# Designing a minibinder against a DUF2147 domain

A leucine in a loop of the target, a bacterial DUF2147 domain-containing protein, marks this binding site. Hydrophobic loop residues accompany it, and the strands nearby carry a tyrosine, a lysine and an arginine. All structures and binding outcomes here are computational predictions rather than measurements.

Target sequence: MIKSALTLSLGLLSLAAHAQMSPVGLWRSIDDESKQPKAEIRISQNAAGGLSGVVERSLQNNPNTEPNCNLCTDDRKDKPKIGMEIIRGGQQSDGKAVWEGGKILDPENGKNYSLRLTPIDGGKKLEVRGFIGAPILGRTQTWIRVQ

Starting binder, a helical design of 94 residues: SAEELVRQVARAVDRLARVVLRARSMEEVVRFLEDFVREVERIFREHGAQHLGGALFDFAEAVYDHAAGPEGLTEEQFERAAREFLRRLARKLQ

Folding the sequences together gives this model.
């Protein structure tokens, strides 16, 4: 009984460890220039493995911040940035802890970028790389796991 | 020094101009921009200026967007983007 319970616990820990090396969860984005927290983004995964990332809340208290994506050009135009789906799609690459093929919207300029997501630091951080054409033509932010 | 960094980047921009304005496909544009970004990122690392990476990406994006546009990349578009990029670098280094 006790040995069987320990075996099950080890199996559950293994599953939890795999979930942590995943982009799924609640993440805190950090502004590259100010180094201050910007927003919390919840990333979820559908049954086919595709990702969706939604801005759950803003961590900025600037009263001059435009609340709507007025520069967006698709279904998100003029919609509130809070609650907006900014990550769409993406699949895990061939046995690696890297997700590619999705898009990330920058609500500040209304542009969509190709997206690479890489969990790092045991899943405590997420490298979020938005790029054009090829991955080197982009920039990376590091998000901090909240959940 | 800040002046040396800006001079090195300006030379890299000139080298990019010589190839990207004659690119025959978006595949070539991407290759030229990759080489350019790799070179400027090295320059930034050597000067401890990695915080300028956003300005570099904004310039590369402008060149890419113009090249992908219906009329392609013109010399005037490139020069305007390059001038803004270099001015922005000089300002951030003051």
């Amino acid at each position: 009984m006790i040995k069987s319970a320990l075996t099950l616990s080890l199996g559950l820990l293994s599953l939890a460890a795999h979930a942590q090396m995943s982009p799924v969860g609640l993440w805190r984005s950090i502004d590259d220039e100010s180094k201050q927290p910007k927003a919390e983004i919840r990333i979820s995964q559908n049954a086919a493995g595709g990702l969706s990332g939604v801005v759950e809340r803003s961590l900025q208290n600037n009263p001059n911040t435009e609340p709507n994506c007025n520069l967006c050009t698709d279904d998100r135009k003029d919609k509130p940035k809070i609650g907006m789906e900014i990550i769409r799609g993406g699949q895990q690459s061939d046995g690696k802890a890297v997700w590619e093929g999705g898009k990330i919207l920058d609500p500040e300029n209304g542009k969509n970028y190709s997206l690479r997501l890489t969990p790092i630091d045991g899943g405590k951080k997420l490298e979020v790389r938005g790029f054009i054409g090829a991955p080197i033509l982009g920039r990376t932010q590091t998000w901090i796991r909240v959940q | 020094s800040a002046e040396e960094l800006v001079r090195q980047v300006a030379r890299a921009v000139d080298r990019l101009a010589r190839v990207v304005l004659r690119a025959r496909s978006m595949e070539e544009v991407v290759r030229f921009l990759e080489d350019f970004v790799r070179e400027v990122e090295r320059i930034f690392r050597e000067h401890g200026a990695q915080h300028l990476g956003g300005a570099l990406f904004d310039f590369a994006e402008a060149v890419y967007d113009h090249a992908a546009g219906p009329e392609g990349l013109t010399e005037e578009q490139f020069e305007r983007a390059a001038r803004e990029f270099l001015r922005r670098l000089a300002r951030k280094l003051q």

That leucine is the target's L137, and the binder meets it with L33, E34 and V37 from helix 2 and F57 from helix 3. Each variant is made from the running best, initially the starting design, and compared with it.

## Helices 2 and 3 against the loop and strands

Does the combination of E34F, F57Q and Y64L reduce the binder's affinity for the target? Yes, predicted affinity falls sharply.

In the starting design, the binder's E34 lies against the target's A134, I136 and L137, and its Y64 rests on I132. Binder F57 spans loop and strands, touching Y113, I132, L137, G138 and R139. The variant cannot be placed reliably on the target. Polar glutamine is probably a poor replacement for that ring, though any of the three substitutions could contribute.

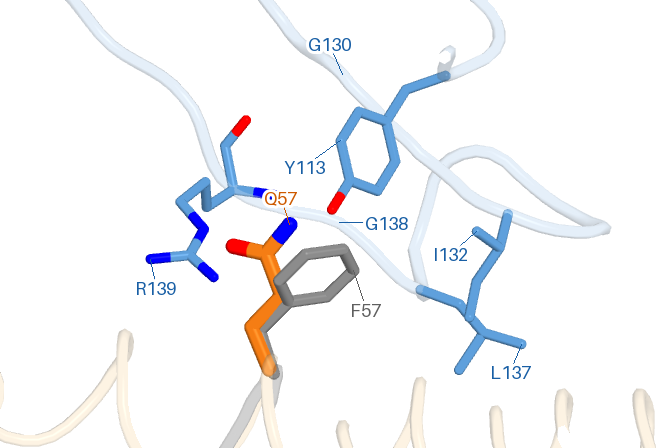
F57Q, overlaid on the earlier design's pose, with the old side chain in gray, the new one in orange and target residues including Y113, I132 and L137 in blue. Throughout, dashed lines are the polar contacts of just the one model drawn; the text counts only contacts that most of the models share.

Is F57S with Y64L a neutral change for binding? No, it is predicted to be very detrimental.

Binder E34 stays this time, yet no dependable binding arrangement emerges. Both substitutions remove aromatic rings from beside the target's I132, and serine is much too small to fill the space of phenylalanine, so lost packing is a likely cause.

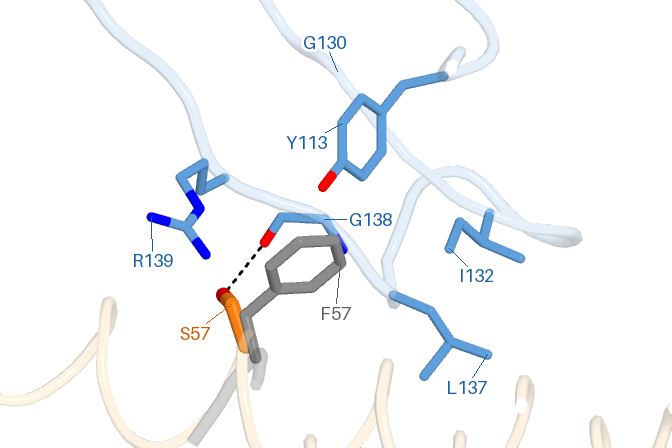
F57S beside target residues Y113, I132, L137 and R139.

Do R38A, D58E and D65S together hurt binding? Yes, modelled binding suffers greatly.

The binder's R38 originally leans on the target's I136, while D58 and D65 form salt bridges, pairings of opposite charges, with the target's R139 and K111 respectively. Alanine shortens the first side chain, glutamate lengthens the second, and serine removes the charge of the third. With the variant's placement uncertain, their effects cannot be separated.

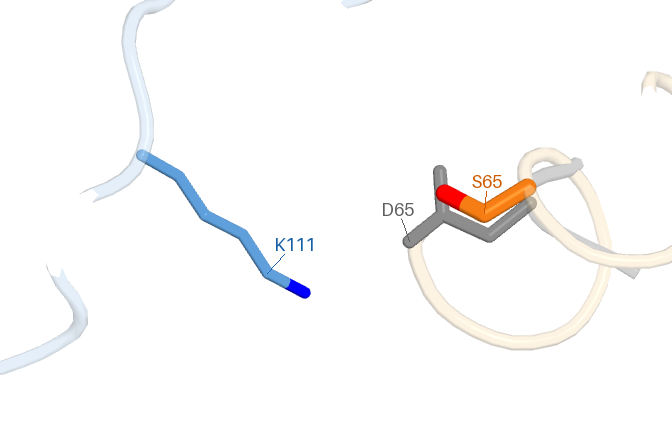
D65S and the target's K111.

Is E34I with E61W likely to be harmful to binding? Yes, the prediction is weaker binding.

The binder's E61, on helix 3, pairs with the target's K111, hydrogen-bonds to Y113 and sits against Y113 and I132. Bulky, uncharged tryptophan could not keep that salt bridge. This may explain the decline, but E34 changes too, and the variant's own contacts are unresolved.

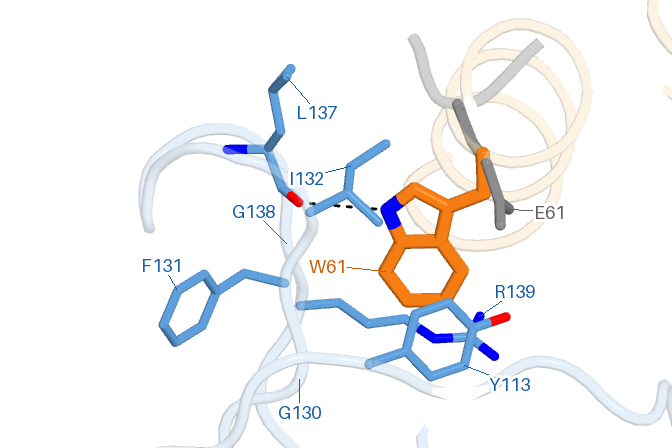
E61W among target residues including Y113, F131 and I132.

True or false: F57I with D58W strengthens binding to the target. False; computed binding gets much weaker.

Isoleucine keeps binder position 57 hydrophobic but lacks a broad, flat ring, while tryptophan next door gives up the charge that pairs with the target's R139. No convincing complex forms in the model, perhaps because both shape and charge are disturbed.

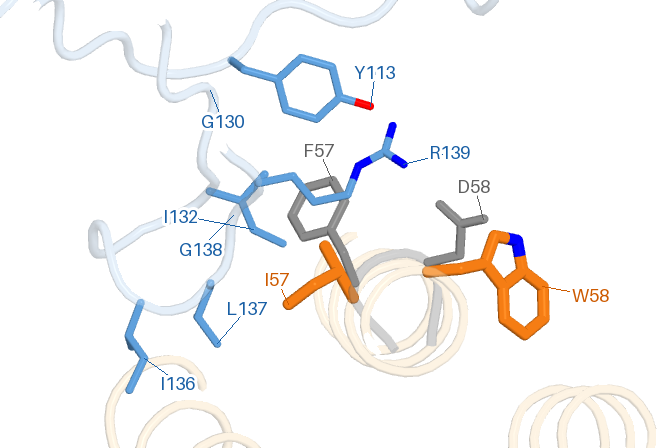
F57I and D58W near target residues Y113, L137 and R139.

Does F57Y with D65A reduce affinity? Yes, expected affinity drops steeply.

Tyrosine adds only a hydroxyl to the binder's F57, but that polar group may lack room or a partner near the target's I132 and L137. Alanine also removes the salt bridge to the target's K111. Either could be why the binder's position becomes uncertain.

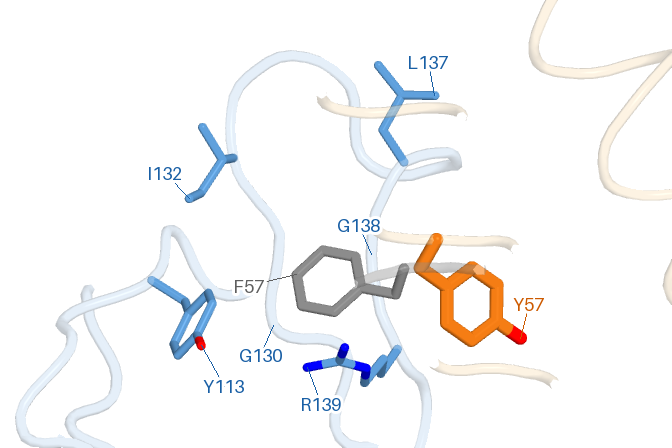
F57Y with target residues including Y113, I132 and G138.

Is the set E34R, F57S and E61L neutral for binding? No, it is strongly detrimental in the prediction.

The binder reverses a charge beside the target's loop, loses its ring against L137, and gives up the carboxylate that engages K111 and Y113. There is no trustworthy pose to inspect, but the substitutions plausibly weaken both the hydrophobic and polar parts of the interface.

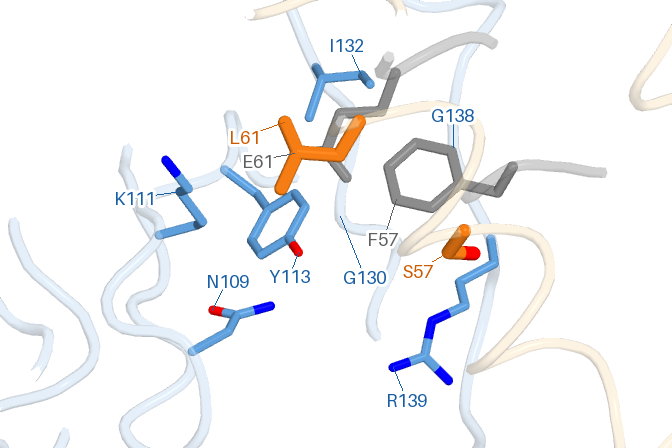
E61L and F57S near target residues K111, Y113 and I132.

Does L33I with E34H hurt binding? Yes, predicted binding weakens.

Both of these helix 2 residues originally touch the target's L137. Isoleucine branches closer to the backbone than leucine, and histidine replaces a flexible chain with a ring. They may fit the loop less well, although the new contacts cannot be established.

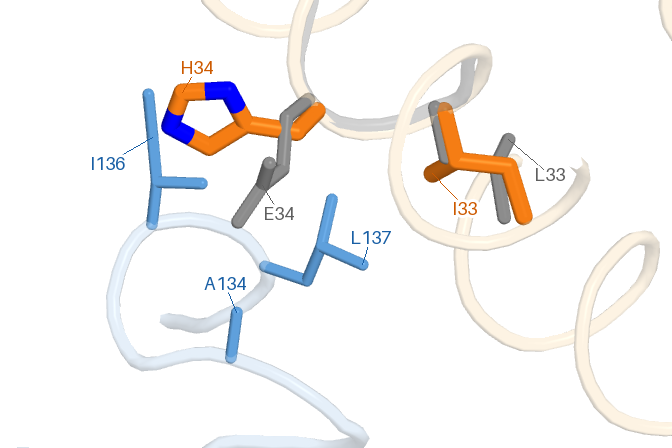
E34H and L33I, overlaid on the earlier design's pose, beside target residues A134, I136 and L137.

## Around the target's R139 and L137

Is G54N with A68G likely to be harmful to binding? No, it is predicted to be beneficial.

On helix 3, the binder's G54 only grazes the target's R139, and N54 grazes both D32 and R139. Binder position 68 makes no lasting contact before or after. Such faint contacts do not explain the gain. Both substitutions are carried forward in the new running best.

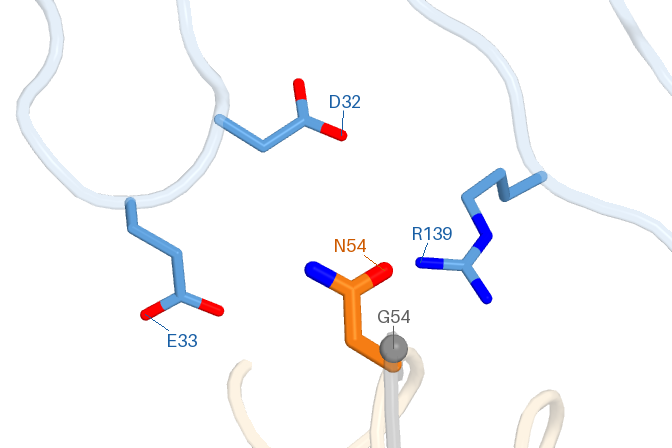
G54N with target residues D32, E33 and R139.

True or false: L33P with K92A strengthens binding. False; modelled binding is far weaker.

Proline lacks the backbone hydrogen that a helix uses for bonding, so it may distort helix 2 where L33 meets the target's L137. The binder's K92, on helix 4, pairs with the target's E33 in the starting design but has no stable contact in the running best. Proline is therefore the likelier cause, though the variant has no reliable pose.

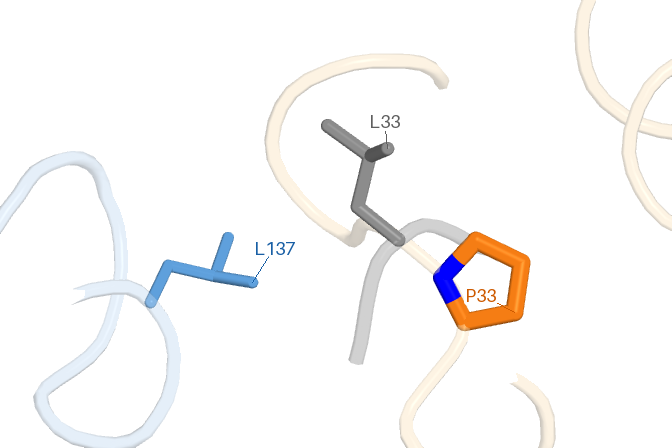
L33P, overlaid on the earlier design's pose, beside the target's L137.

Do E34V, F57D and D58W together reduce affinity? Yes, computed affinity decreases greatly.

Aspartate puts a charge where the binder's F57 meets the target's I132 and L137, and burying a charge is usually costly. The binder also loses D58's pairing with R139 and shortens its side chain beside A134. All may contribute to a complex that cannot be modelled with confidence.

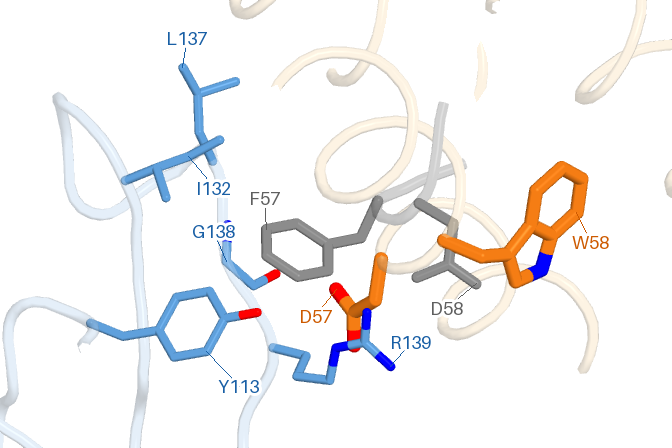
F57D and D58W, overlaid on the earlier design's pose, near target residues I132, L137 and R139.

Is E41N with A60V a neutral change for binding? No, the prediction is an improvement.

The binder's A60, on helix 3, just brushes the target's I132, whereas the larger V60 settles against L137. Binder position 41, on helix 2, has no persistent contact either way, and the salt bridge from binder K92 to target E33 returns. Added hydrophobic packing is a reasonable explanation, though valine is not tested alone. Both substitutions join the running best.

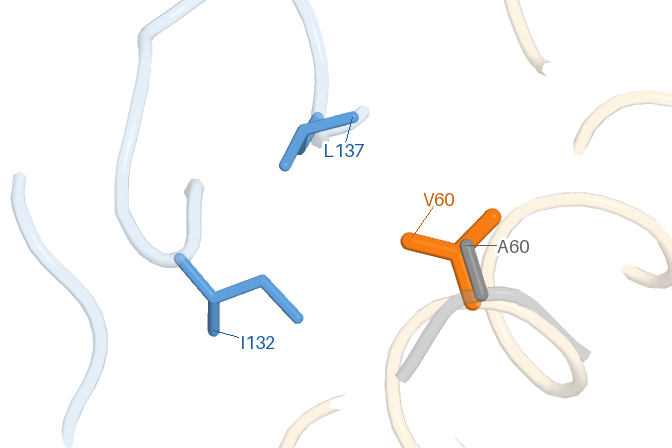
A60V beside target residues I132 and L137.

## The K111 and Y113 patch

Do E61F, Y64F and K92Y together hurt binding? Yes, they are expected to hurt it badly.

Phenylalanine at binder position 61 can neither pair with the target's K111 nor keep the hydrogen bond to Y113. Binder position 64 loses a hydroxyl, and position 92 loses its charge opposite the target's E33. The pose becomes unreliable, suggesting that extra rings do not make up for these polar groups.

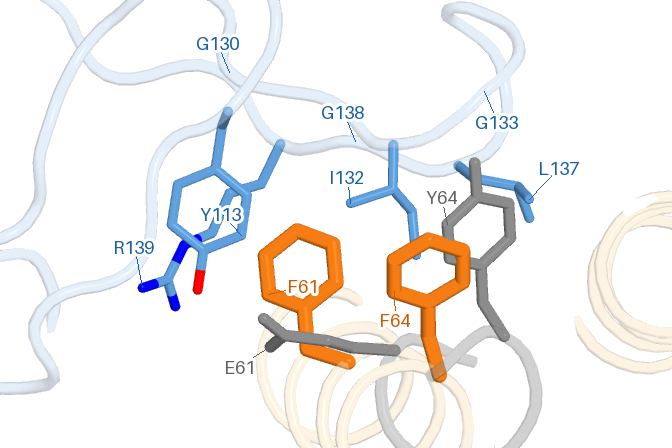
E61F and Y64F near target residues Y113, I132 and G133.

Is the set R24E, N54G and E61T likely to be harmful? Yes, it is predicted to be very harmful to binding.

The binder's short, neutral T61 only skims the target's K111, Y113 and I132, without glutamate's salt bridge or hydrogen bond. Packing also disappears between binder V37 and target I136, and between binder F57 and target I132. Binder loop position 24 stays out of steady contact and position 54 stays marginal, so E61T is the leading suspect, although undoing G54N may matter too.

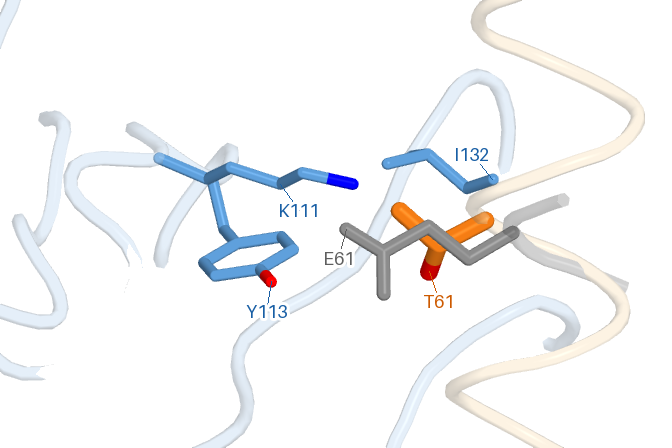
E61T with target residues K111, Y113 and I132.

## The binding face and its surroundings

True or false: F32H, G69E and R87E together strengthen binding. True, predicted binding improves.

These binder positions lie in helix 2, a loop and helix 4 respectively, and none holds a steady contact with the target before or after. Direct contacts thus offer no explanation; a subtle shift in the fold or the more negative overall charge might contribute. This variant becomes the running best.

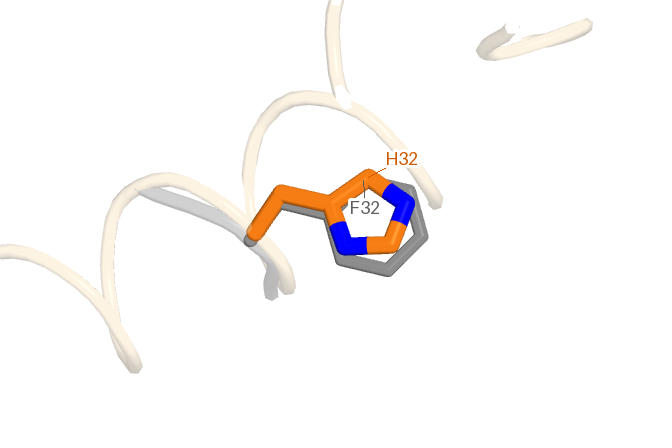
F32H, with no target residue near enough to be drawn.

Do L33F, E34V and Y64W together reduce affinity? Yes, modelled affinity decreases.

The binder's F33 still meets the target's L137, and W64 meets I132 and G133 as Y64 does. Binder V34 keeps I136 and L137 but loses A134. Elsewhere, binder V60 stops packing against L137 and binder E61 against I132, so the larger rings may be displacing their neighbours.

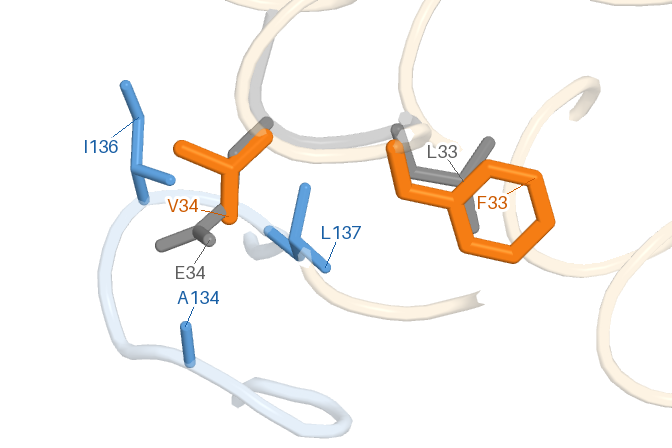
E34V and L33F beside target residues A134, I136 and L137.

Is the set N54Q, F57Y and E61N neutral for binding? No, it is computed to be highly detrimental.

The binder's N54 has only glancing contacts to lose, with the target's D32 and R139. More plausibly, the hydroxyl at position 57 fits poorly, or neutral N61 misses the pairing with the target's K111. The variant's placement is too doubtful to decide.

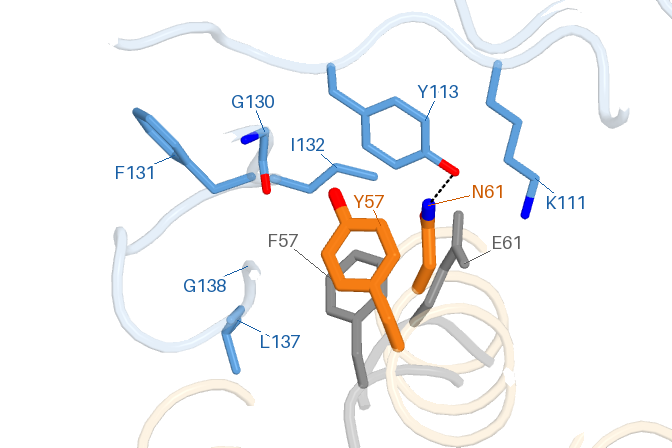
F57Y and E61N near target residues K111, Y113, I132 and L137.

## The whole interface

The best design overall is the variant that adds F32H, G69E and R87E to the earlier G54N, A68G, E41N and A60V. It is predicted to bind far better than the start, and its interface is modelled with confidence.

Final sequence: SAEELVRQVARAVDRLARVVLRARSMEEVVRHLEDFVREVNRIFREHGAQHLGNALFDFVEAVYDHAGEPEGLTEEQFERAAREFLERLARKLQ

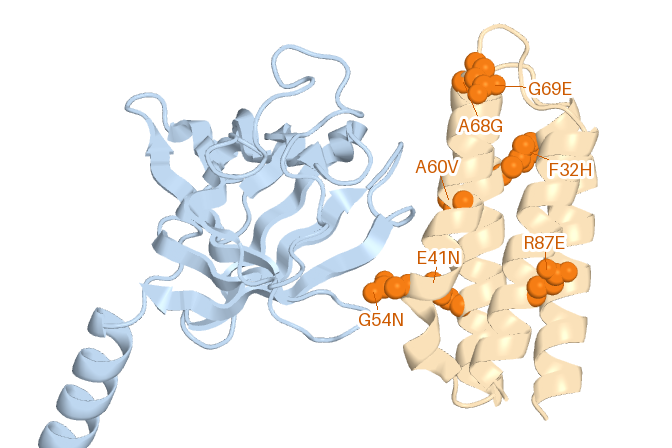
The final complex, with the target in pale blue, the binder in pale orange and side chains that differ from the start as orange spheres.

The predictions favor close packing around the target's hydrophobic loop. Moderately sized hydrophobic side chains at binder L33, V37 and V60 surround L137, the long chains of binder E34 and R38 lie along I136, and binder Y64 covers I132 and G133, with V30 also meeting G133. Phenylalanine at binder position 57 links this loop patch to the strands.

On the strands, the predictions favor acidic partners: binder E61 for the target's K111 and Y113, and binder D65 for K111. Other salt bridges appear more flexible. The one from binder D58 to R139 is not among the final contacts, and the target's E33 ends up paired with binder R88 instead of K92.

The predictions argue against replacing the binder's F57 or E34, removing the charge from E61 or D65, or putting proline in helix 2. Every variant that does so fares worse, although each carries other substitutions as well. The predicted gains all come from keeping the established core contacts and changing positions that previously touch the target lightly or not at all.